# Side-chain swaps in a minibinder against a Vibrio transcriptional regulator

The target is a helix-turn-helix transcriptional regulator from Vibrio.

Target sequence: LLFREKLNERKMLSCVVFEKKVYDVVKNDITKKWSLEDVCKLTYTSESTLKRKLKDTGSSLSKIILNVRINHAANLLKKTRLSVEEVSSQSGFSSSSYFCKKFRERYGLSPMQFRRKFTR

Starting binder: GTYVEEITINANKDIYFYSILFLAMDILKNLQEENGIDPKAEGKAIVRVKFDFEGEDYTMTASPQKGGTVKLVIYDKDEKLEITVPQ

Predicted starting complex, target first:
């Protein structure tokens, strides 16, 4: 597997568990303007420890926040009839154009194309 | 019966591997909540994410284990990788 060759199996498992903890913290308040300090308090880690652990997987707090928000948006598109602008706003994006760009980068489809694929 | 949700994504660019993992886990949690499934119960829900990475087709499945962990299996036609993570 190409994924297997790019992933250190033991380090991946440790990093996945920690990154999941951060992901879930952010997911509990998706639109909040999360700071590193906020997340450190909730994960009981120092800023240096948090940054190091996320860097080990090629990640960062900003990447995790984007992940949470894009994944939330996908769920809203599947489960609701909210407009693209409402999905963007409710997922914590201040710009619908930025949202659409990042959504397409992640899914290969615009938000409306994604919705049509799952409601047809 | 088992509740199954399947999604296909187009992951040919700069895919952040953990994005696929967390998407699958989010879909699983939502599927369980929508259908009143105990997240600690095995066998009542499964999620499949199909994606293309660097020209190869992969499937990731997420299924709950007893006690509230999630088994993630990533496979193609030749090999598989299994990971267990907390929910």
């Amino acid at each position: 597997l190409l994924f297997r060759e790019k992933l250190n199996e033991r380090k991946m498992l440790s990093c996945v568990v920690f990154e999941k903890k951060v992901y879930d913290v952010v997911k509990n308040d998706i639109t909040k303007k999360w700071s590193l300090e906020d997340v450190c308090k909730l994960t009981y880690t120092s800023e240096s420890t948090l940054k190091r652990k996320l860097k080990d997987t090629g990640s960062s707090l900003s990447k995790i926040i984007l992940n949470v928000r894009i994944n939330h948006a996908a769920n809203l598109l599947k489960k609701t009839r909210l407009s693209v602008e409402e999905v963007s706003s409710q997922s914590g994006f201040s710009s619908s154009s930025y949202f659409c760009k990042k959504f397409r980068e992640r899914y290969g489809l615009s938000p409306m194309q994604f919705r049509r694929k799952f409601t047809r | 019966g088992t509740y199954v949700e399947e999604i296909t994504i187009n992951a040919n660019k700069d895919i952040y591997f953990y994005s696929i993992l967390f998407l699958a886990m989010d879909i699983l949690k939502n599927l369980q909540e929508e259908n009143g499934i105990d997240p600690k119960a095995e066998g009542k829900a499964i999620v499949r994410v199909k994606f293309d990475f660097e020209g190869e087709d992969y499937t990731m499945t997420a299924s709950p284990q007893k006690g509230g962990t999630v088994k993630l299996v990533i496979y193609d036609k030749d090999e598989k990788l299994e990971i267990t993570v907390p929910q």

All structures and changes in binding described here are a model's predictions, not measurements.

## Step 1: E5G+Y16H

Q: What does E5G+Y16H do in the binder's first strand and the loop before its helix?

A: The pair is predicted to be tolerated, and the start remains the current lead. Gly5 loses the salt bridge to target Lys78. His16 keeps a hydrogen bond to target Glu19 and trades one with Ser59 for one with Thr57's backbone.

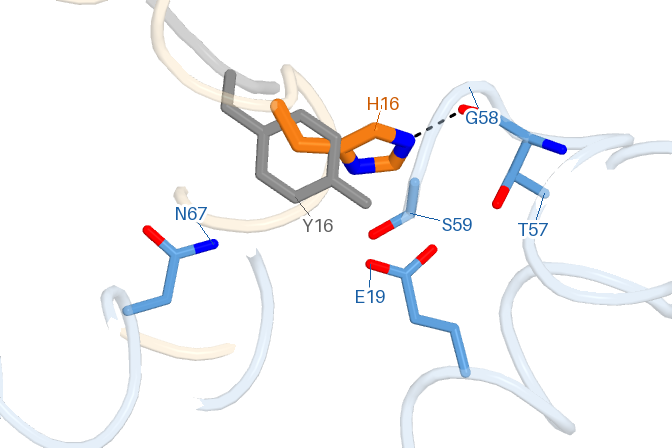
Y16H beside target Glu19, Thr57 and Ser59, with the old side chain gray, the new one orange and target residues blue. Dashes in these pictures mark polar contacts in a single prediction; the text goes by what most predictions agree on, which may be fewer bonds.

## Step 2: F17V+E34Y

Q: How does F17V+E34Y, at opposite ends of the helix, fare?

A: Predicted binding hardly moves, so neither swap is kept. Val17 retains target Phe3 but loses Leu7 and Met12. Tyr34 still lies against target Lys79, without glutamate's salt bridge.

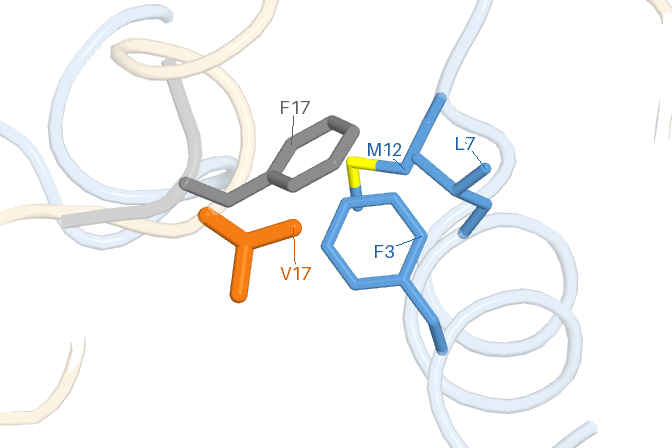
F17V with target Phe3, Leu7 and Met12.

## Step 3: F22W+L23D

Q: What follows from F22W+L23D in mid-helix?

A: The calculation is indifferent, and the current lead stays. The larger Trp22 ring adds target Val16. Asp23 gives up target Tyr107 but hydrogen-bonds to Asn67 and Asn71 and pairs with Arg106. The cost of shielding a charge from water may offset these gains.

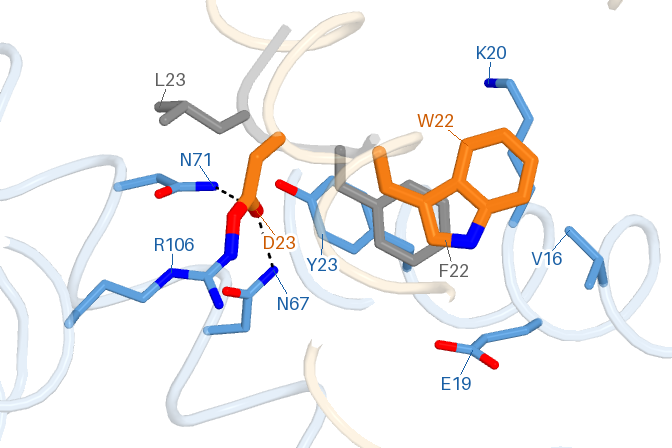
F22W+L23D with target Val16, Tyr23, Asn67, Asn71 and Arg106.

## Step 4: S19L

Q: Does S19L, early in the helix, matter?

A: It is predicted to be tolerated, and is not kept. Leucine rests against target Asn67 where serine made a hydrogen bond, apparently an even trade.

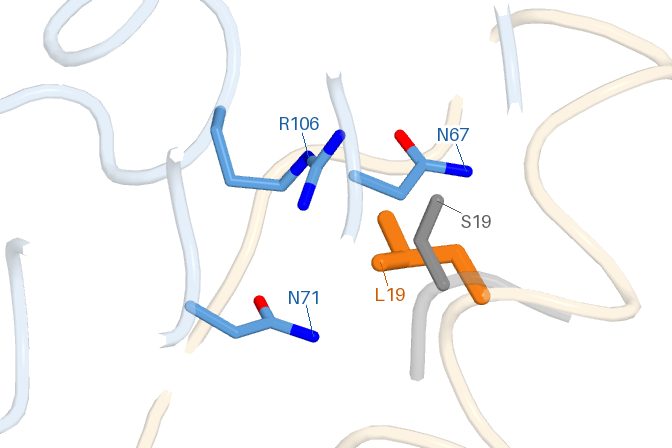
S19L with target Asn67, Asn71 and Arg106.

## Step 5: L21M+F51M

Q: What about L21M+F51M, in the helix and second strand?

A: The variant is a comparable predicted binder and is set aside. Either side chain at binder position 21 only grazes target Val16. Met51 loses the ring's contact with target Phe3, while binder Asn10 gains a backbone hydrogen bond to target Tyr107.

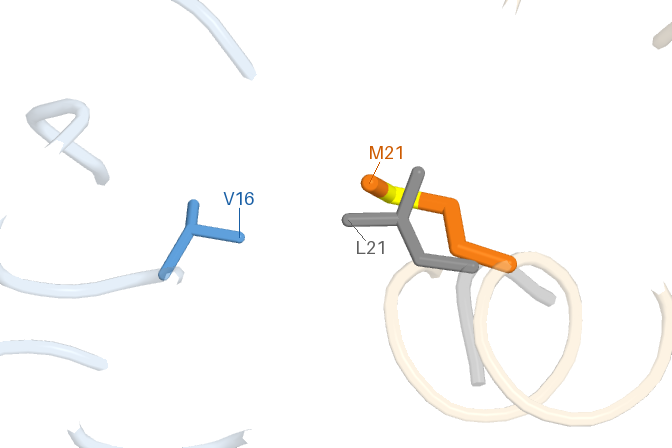
L21M with target Val16.

## Step 6: N10D+Y58F

Q: How does N10D+Y58F, in the first and third strands, compare?

A: Predicted stability is about the same, leaving the current lead in place. Binder position 10 stays at the fringe, near target Arg106. Phe58 loses target Leu1 and Phe3, suggesting those contacts contribute little.

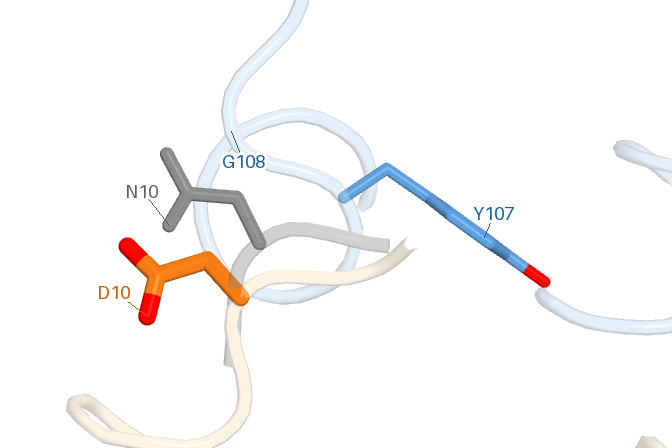
N10D with target Tyr107 and Gly108.

## Step 7: Y18S

Q: What happens with Y18S, near the start of the helix?

A: This is a far better predicted binder and becomes the current lead. Tyrosine lay against target Val16, Glu19 and Thr57, whereas serine hydrogen-bonds to Glu19. Binder Phe17 and Phe22 now reach target Val16, so removing the bulky ring may let the helix settle more snugly.

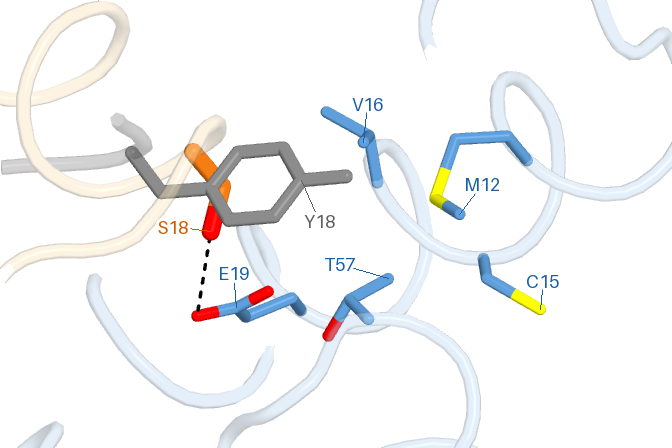
Y18S with target Val16, Glu19 and Thr57.

## Step 8: F17Y+S18R

Q: What do the neighboring helix swaps F17Y+S18R do?

A: They are predicted to destabilize the complex and are dropped. Tyr17 trades target Leu7 and Val16 for Lys6 and Met12. Arg18 forms a salt bridge with target Glu19 and hydrogen bonds with Thr57. Renewed bulk at binder position 18 may outweigh these bonds, though neither swap is tested alone.

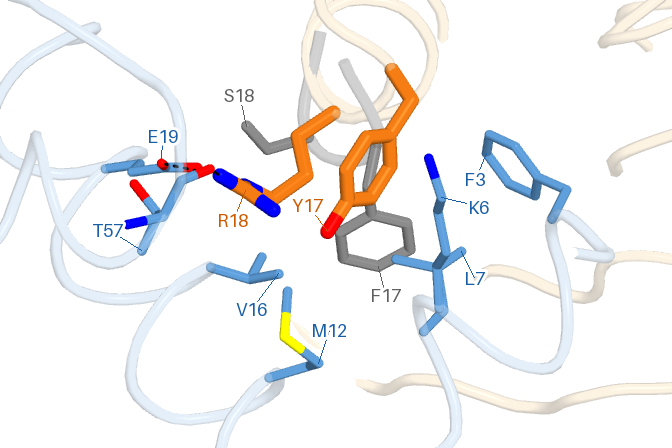
F17Y+S18R with target Phe3, Met12, Val16, Glu19 and Thr57.

## Step 9: F51Y+K80R

Q: How does F51Y+K80R, in the second and fifth strands, fare?

A: The calculation disfavors it, so the current lead holds. Tyr51 loses target Phe3, and Arg80 loses lysine's faint contact with target Arg4. Met51 also lost that phenylalanine without an overall penalty, so the contacts leave this result unexplained.

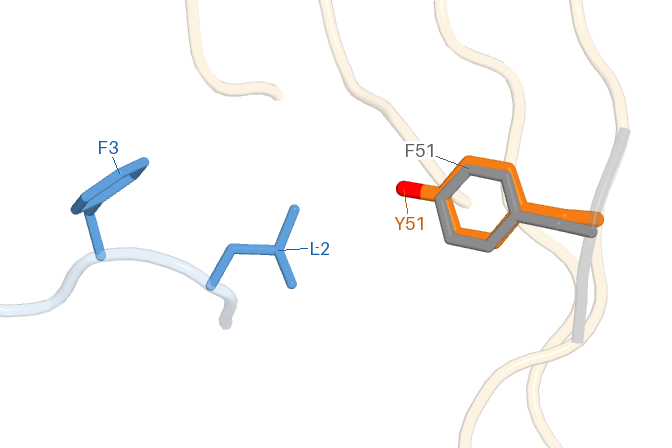
F51Y with target Leu2 and Phe3.

## Step 10: L23T

Q: What is the effect of L23T in mid-helix?

A: It is predicted to be advantageous and joins the current lead. Leucine simply leaned on target Asn71; threonine keeps that contact and hydrogen-bonds to Asn67, Asn71 and Arg106. This polar patch may suit a small, neutral hydroxyl better than leucine or the charged aspartate tried alongside F22W.

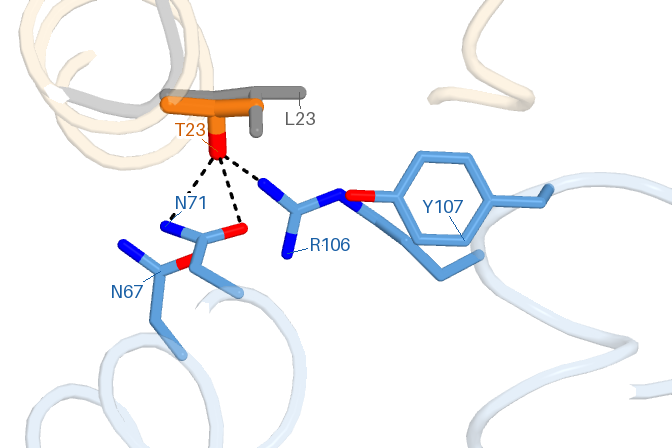
L23T with target Asn67, Asn71 and Arg106.

## Step 11: Y16S+V85L

Q: What comes of Y16S+V85L, in the loop and fifth strand?

A: The calculation favors the pair, and both carry forward. Ser16 only brushes target Glu19 and Ser59, where tyrosine rested. Leu85 shifts from target Lys20 to Val16, a natural hydrophobic partner. Either reduced crowding or the new packing could be responsible.

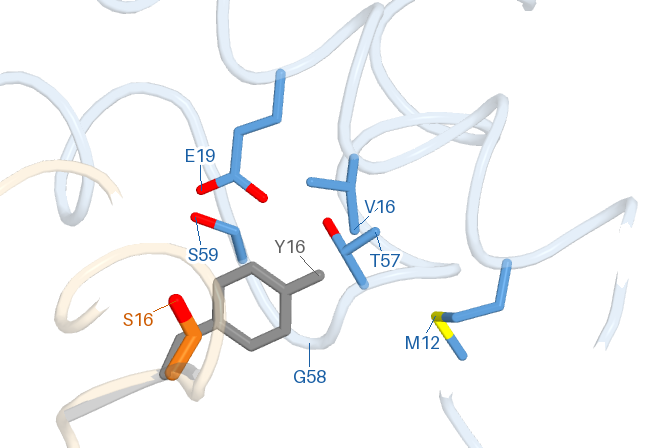
Y16S with target Glu19, Thr57, Gly58 and Ser59.

## Step 12: D76E

Q: Does D76E, in the fourth strand, make a difference?

A: It is predicted to be tolerated, and the current lead is unchanged. Aspartate had no lasting partner, while the longer glutamate reaches target Leu1 and forms a salt bridge with Arg4. Competition from water may make that pairing worth little.

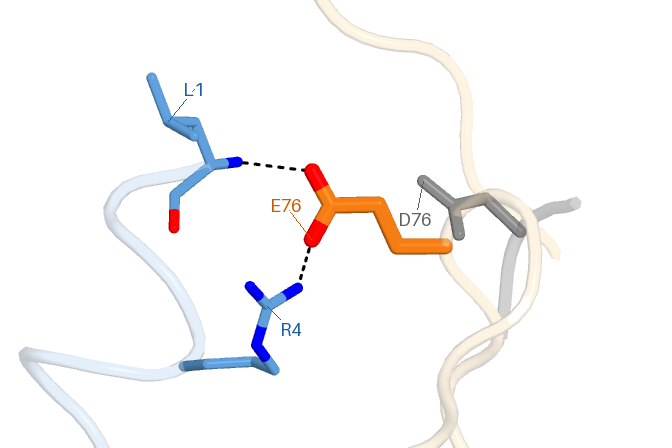
D76E with target Leu1 and Arg4.

## Step 13: I7M

Q: How does I7M, in the first strand, compare?

A: The calculation has no clear preference, so Ile7 stays. Both side chains nestle against target Tyr107, Phe114 and Phe118, an aromatic patch that seems to accept either hydrophobic shape.

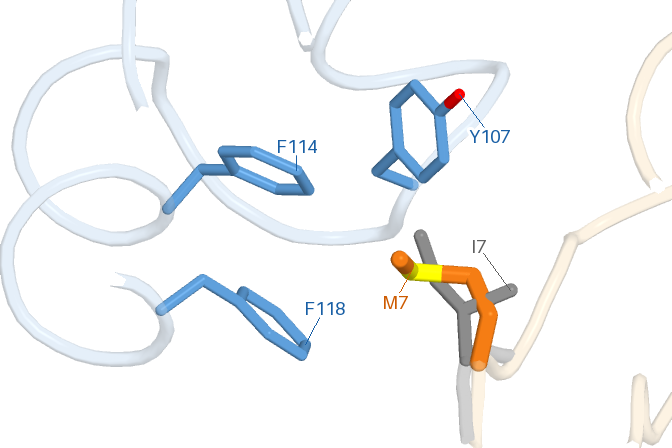
I7M with target Tyr107, Phe114 and Phe118.

## Step 14: F22Y+E56L

Q: What does F22Y+E56L do in the helix and third strand?

A: It is predicted to be damaging and is discarded. Tyr22 keeps the ring's contacts and hydrogen-bonds to the backbone of target Val16, but binder Leu85 loses that valine. Position 56 of the binder has no lasting target contact either way. The added hydroxyl may disturb nearby packing, although Leu56 could share the blame.

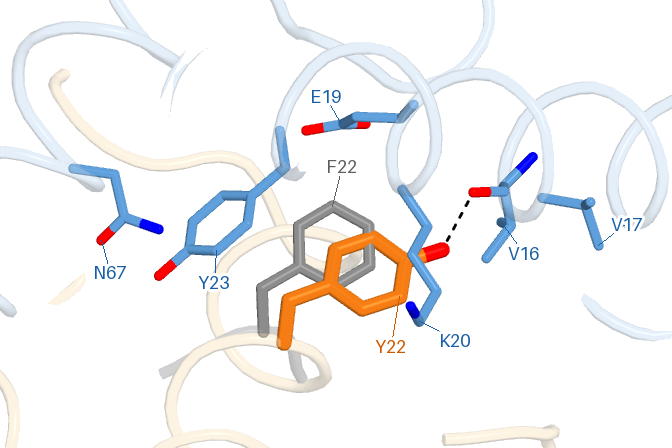
F22Y with target Val16, Glu19, Lys20 and Tyr23.

## Step 15: S19G+D76E

Q: What results from S19G+D76E, in the helix and fourth strand?

A: The pair is predicted to stabilize the complex and enters the current lead. Gly19 keeps a backbone hydrogen bond to target Asn67, while Glu76 has no lasting partner. In the binder's loop, Lys13 gains a backbone hydrogen bond to target Lys63, and Asp14 meets target Leu66 and Lys102. D76E alone was neutral, which points to glycine, perhaps through a closer approach. The same loop contacts appeared in step 14, so they alone do not ensure a gain.

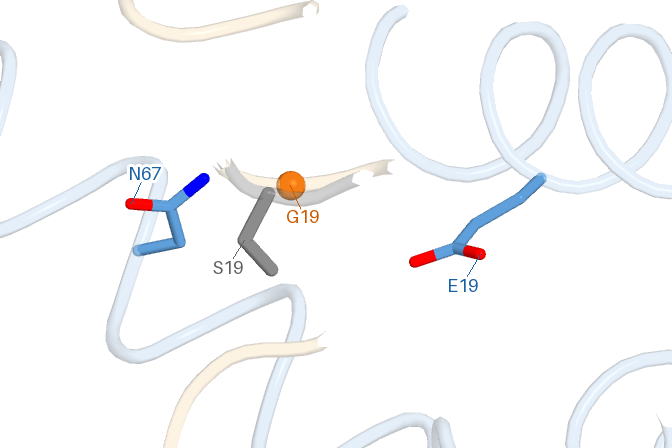
S19G with target Glu19 and Asn67.

## Step 16: E76I

Q: How does E76I, in the fourth strand, fare?

A: It gives a similar predicted binder and is not kept. Isoleucine touches target Arg4 where glutamate made no lasting contact, suggesting again that this edge matters little.

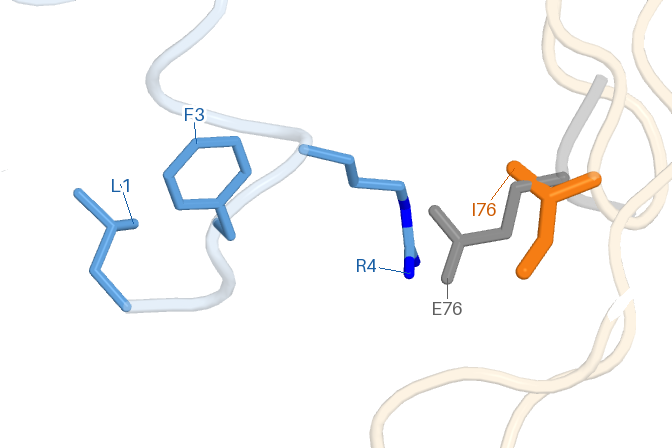
E76I with target Leu1, Phe3 and Arg4.

## The resulting design

The best design comes from step 15. It carries Y16S+Y18S+S19G+L23T+D76E+V85L and is a far better predicted binder than the start, with a confidently modelled interface.

Final binder: GTYVEEITINANKDISFSGILFTAMDILKNLQEENGIDPKAEGKAIVRVKFDFEGEDYTMTASPQKGGTVKLVIYEKDEKLEITLPQ

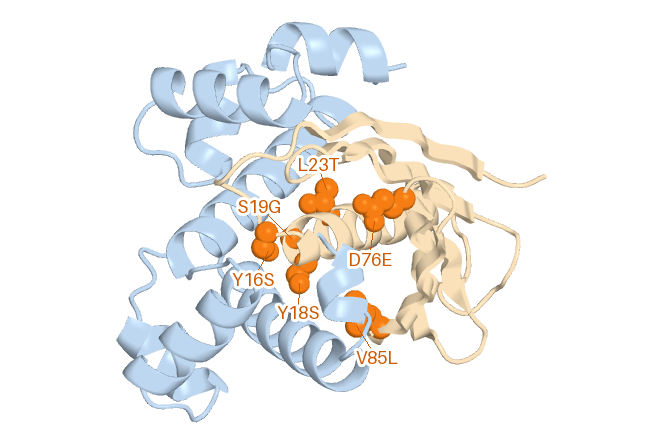
The final complex, with the target pale blue, the binder pale orange and side chains that differ from the start as orange spheres.

## What this target wants

The predictions favor small residues around the start of the binder's helix: serines at 16 and 18 to hydrogen-bond with target Glu19, and Gly19 against target Asn67. Further along, they favor a neutral, polar Thr23 for target Asn67 and Asn71, and hydrophobic Phe22 and Leu85 around target Val16.

In the modelled complex, the binder's hydrophobic Ile7 covers target Tyr107 and Phe114. Its acidic Glu5, Asp14, Asp26 and Glu34 pair with target Lys78, Lys102, Lys27 and Lys79, respectively, although variants lacking Glu5 or Glu34 are tolerated.

The calculations argue against bulk at binder position 18 and, less certainly because those swaps came in pairs, against tyrosine at 17, 22 or 51. Extra contacts with target Leu1 and Arg4 bring no predicted benefit; the fit of the helix appears to matter more.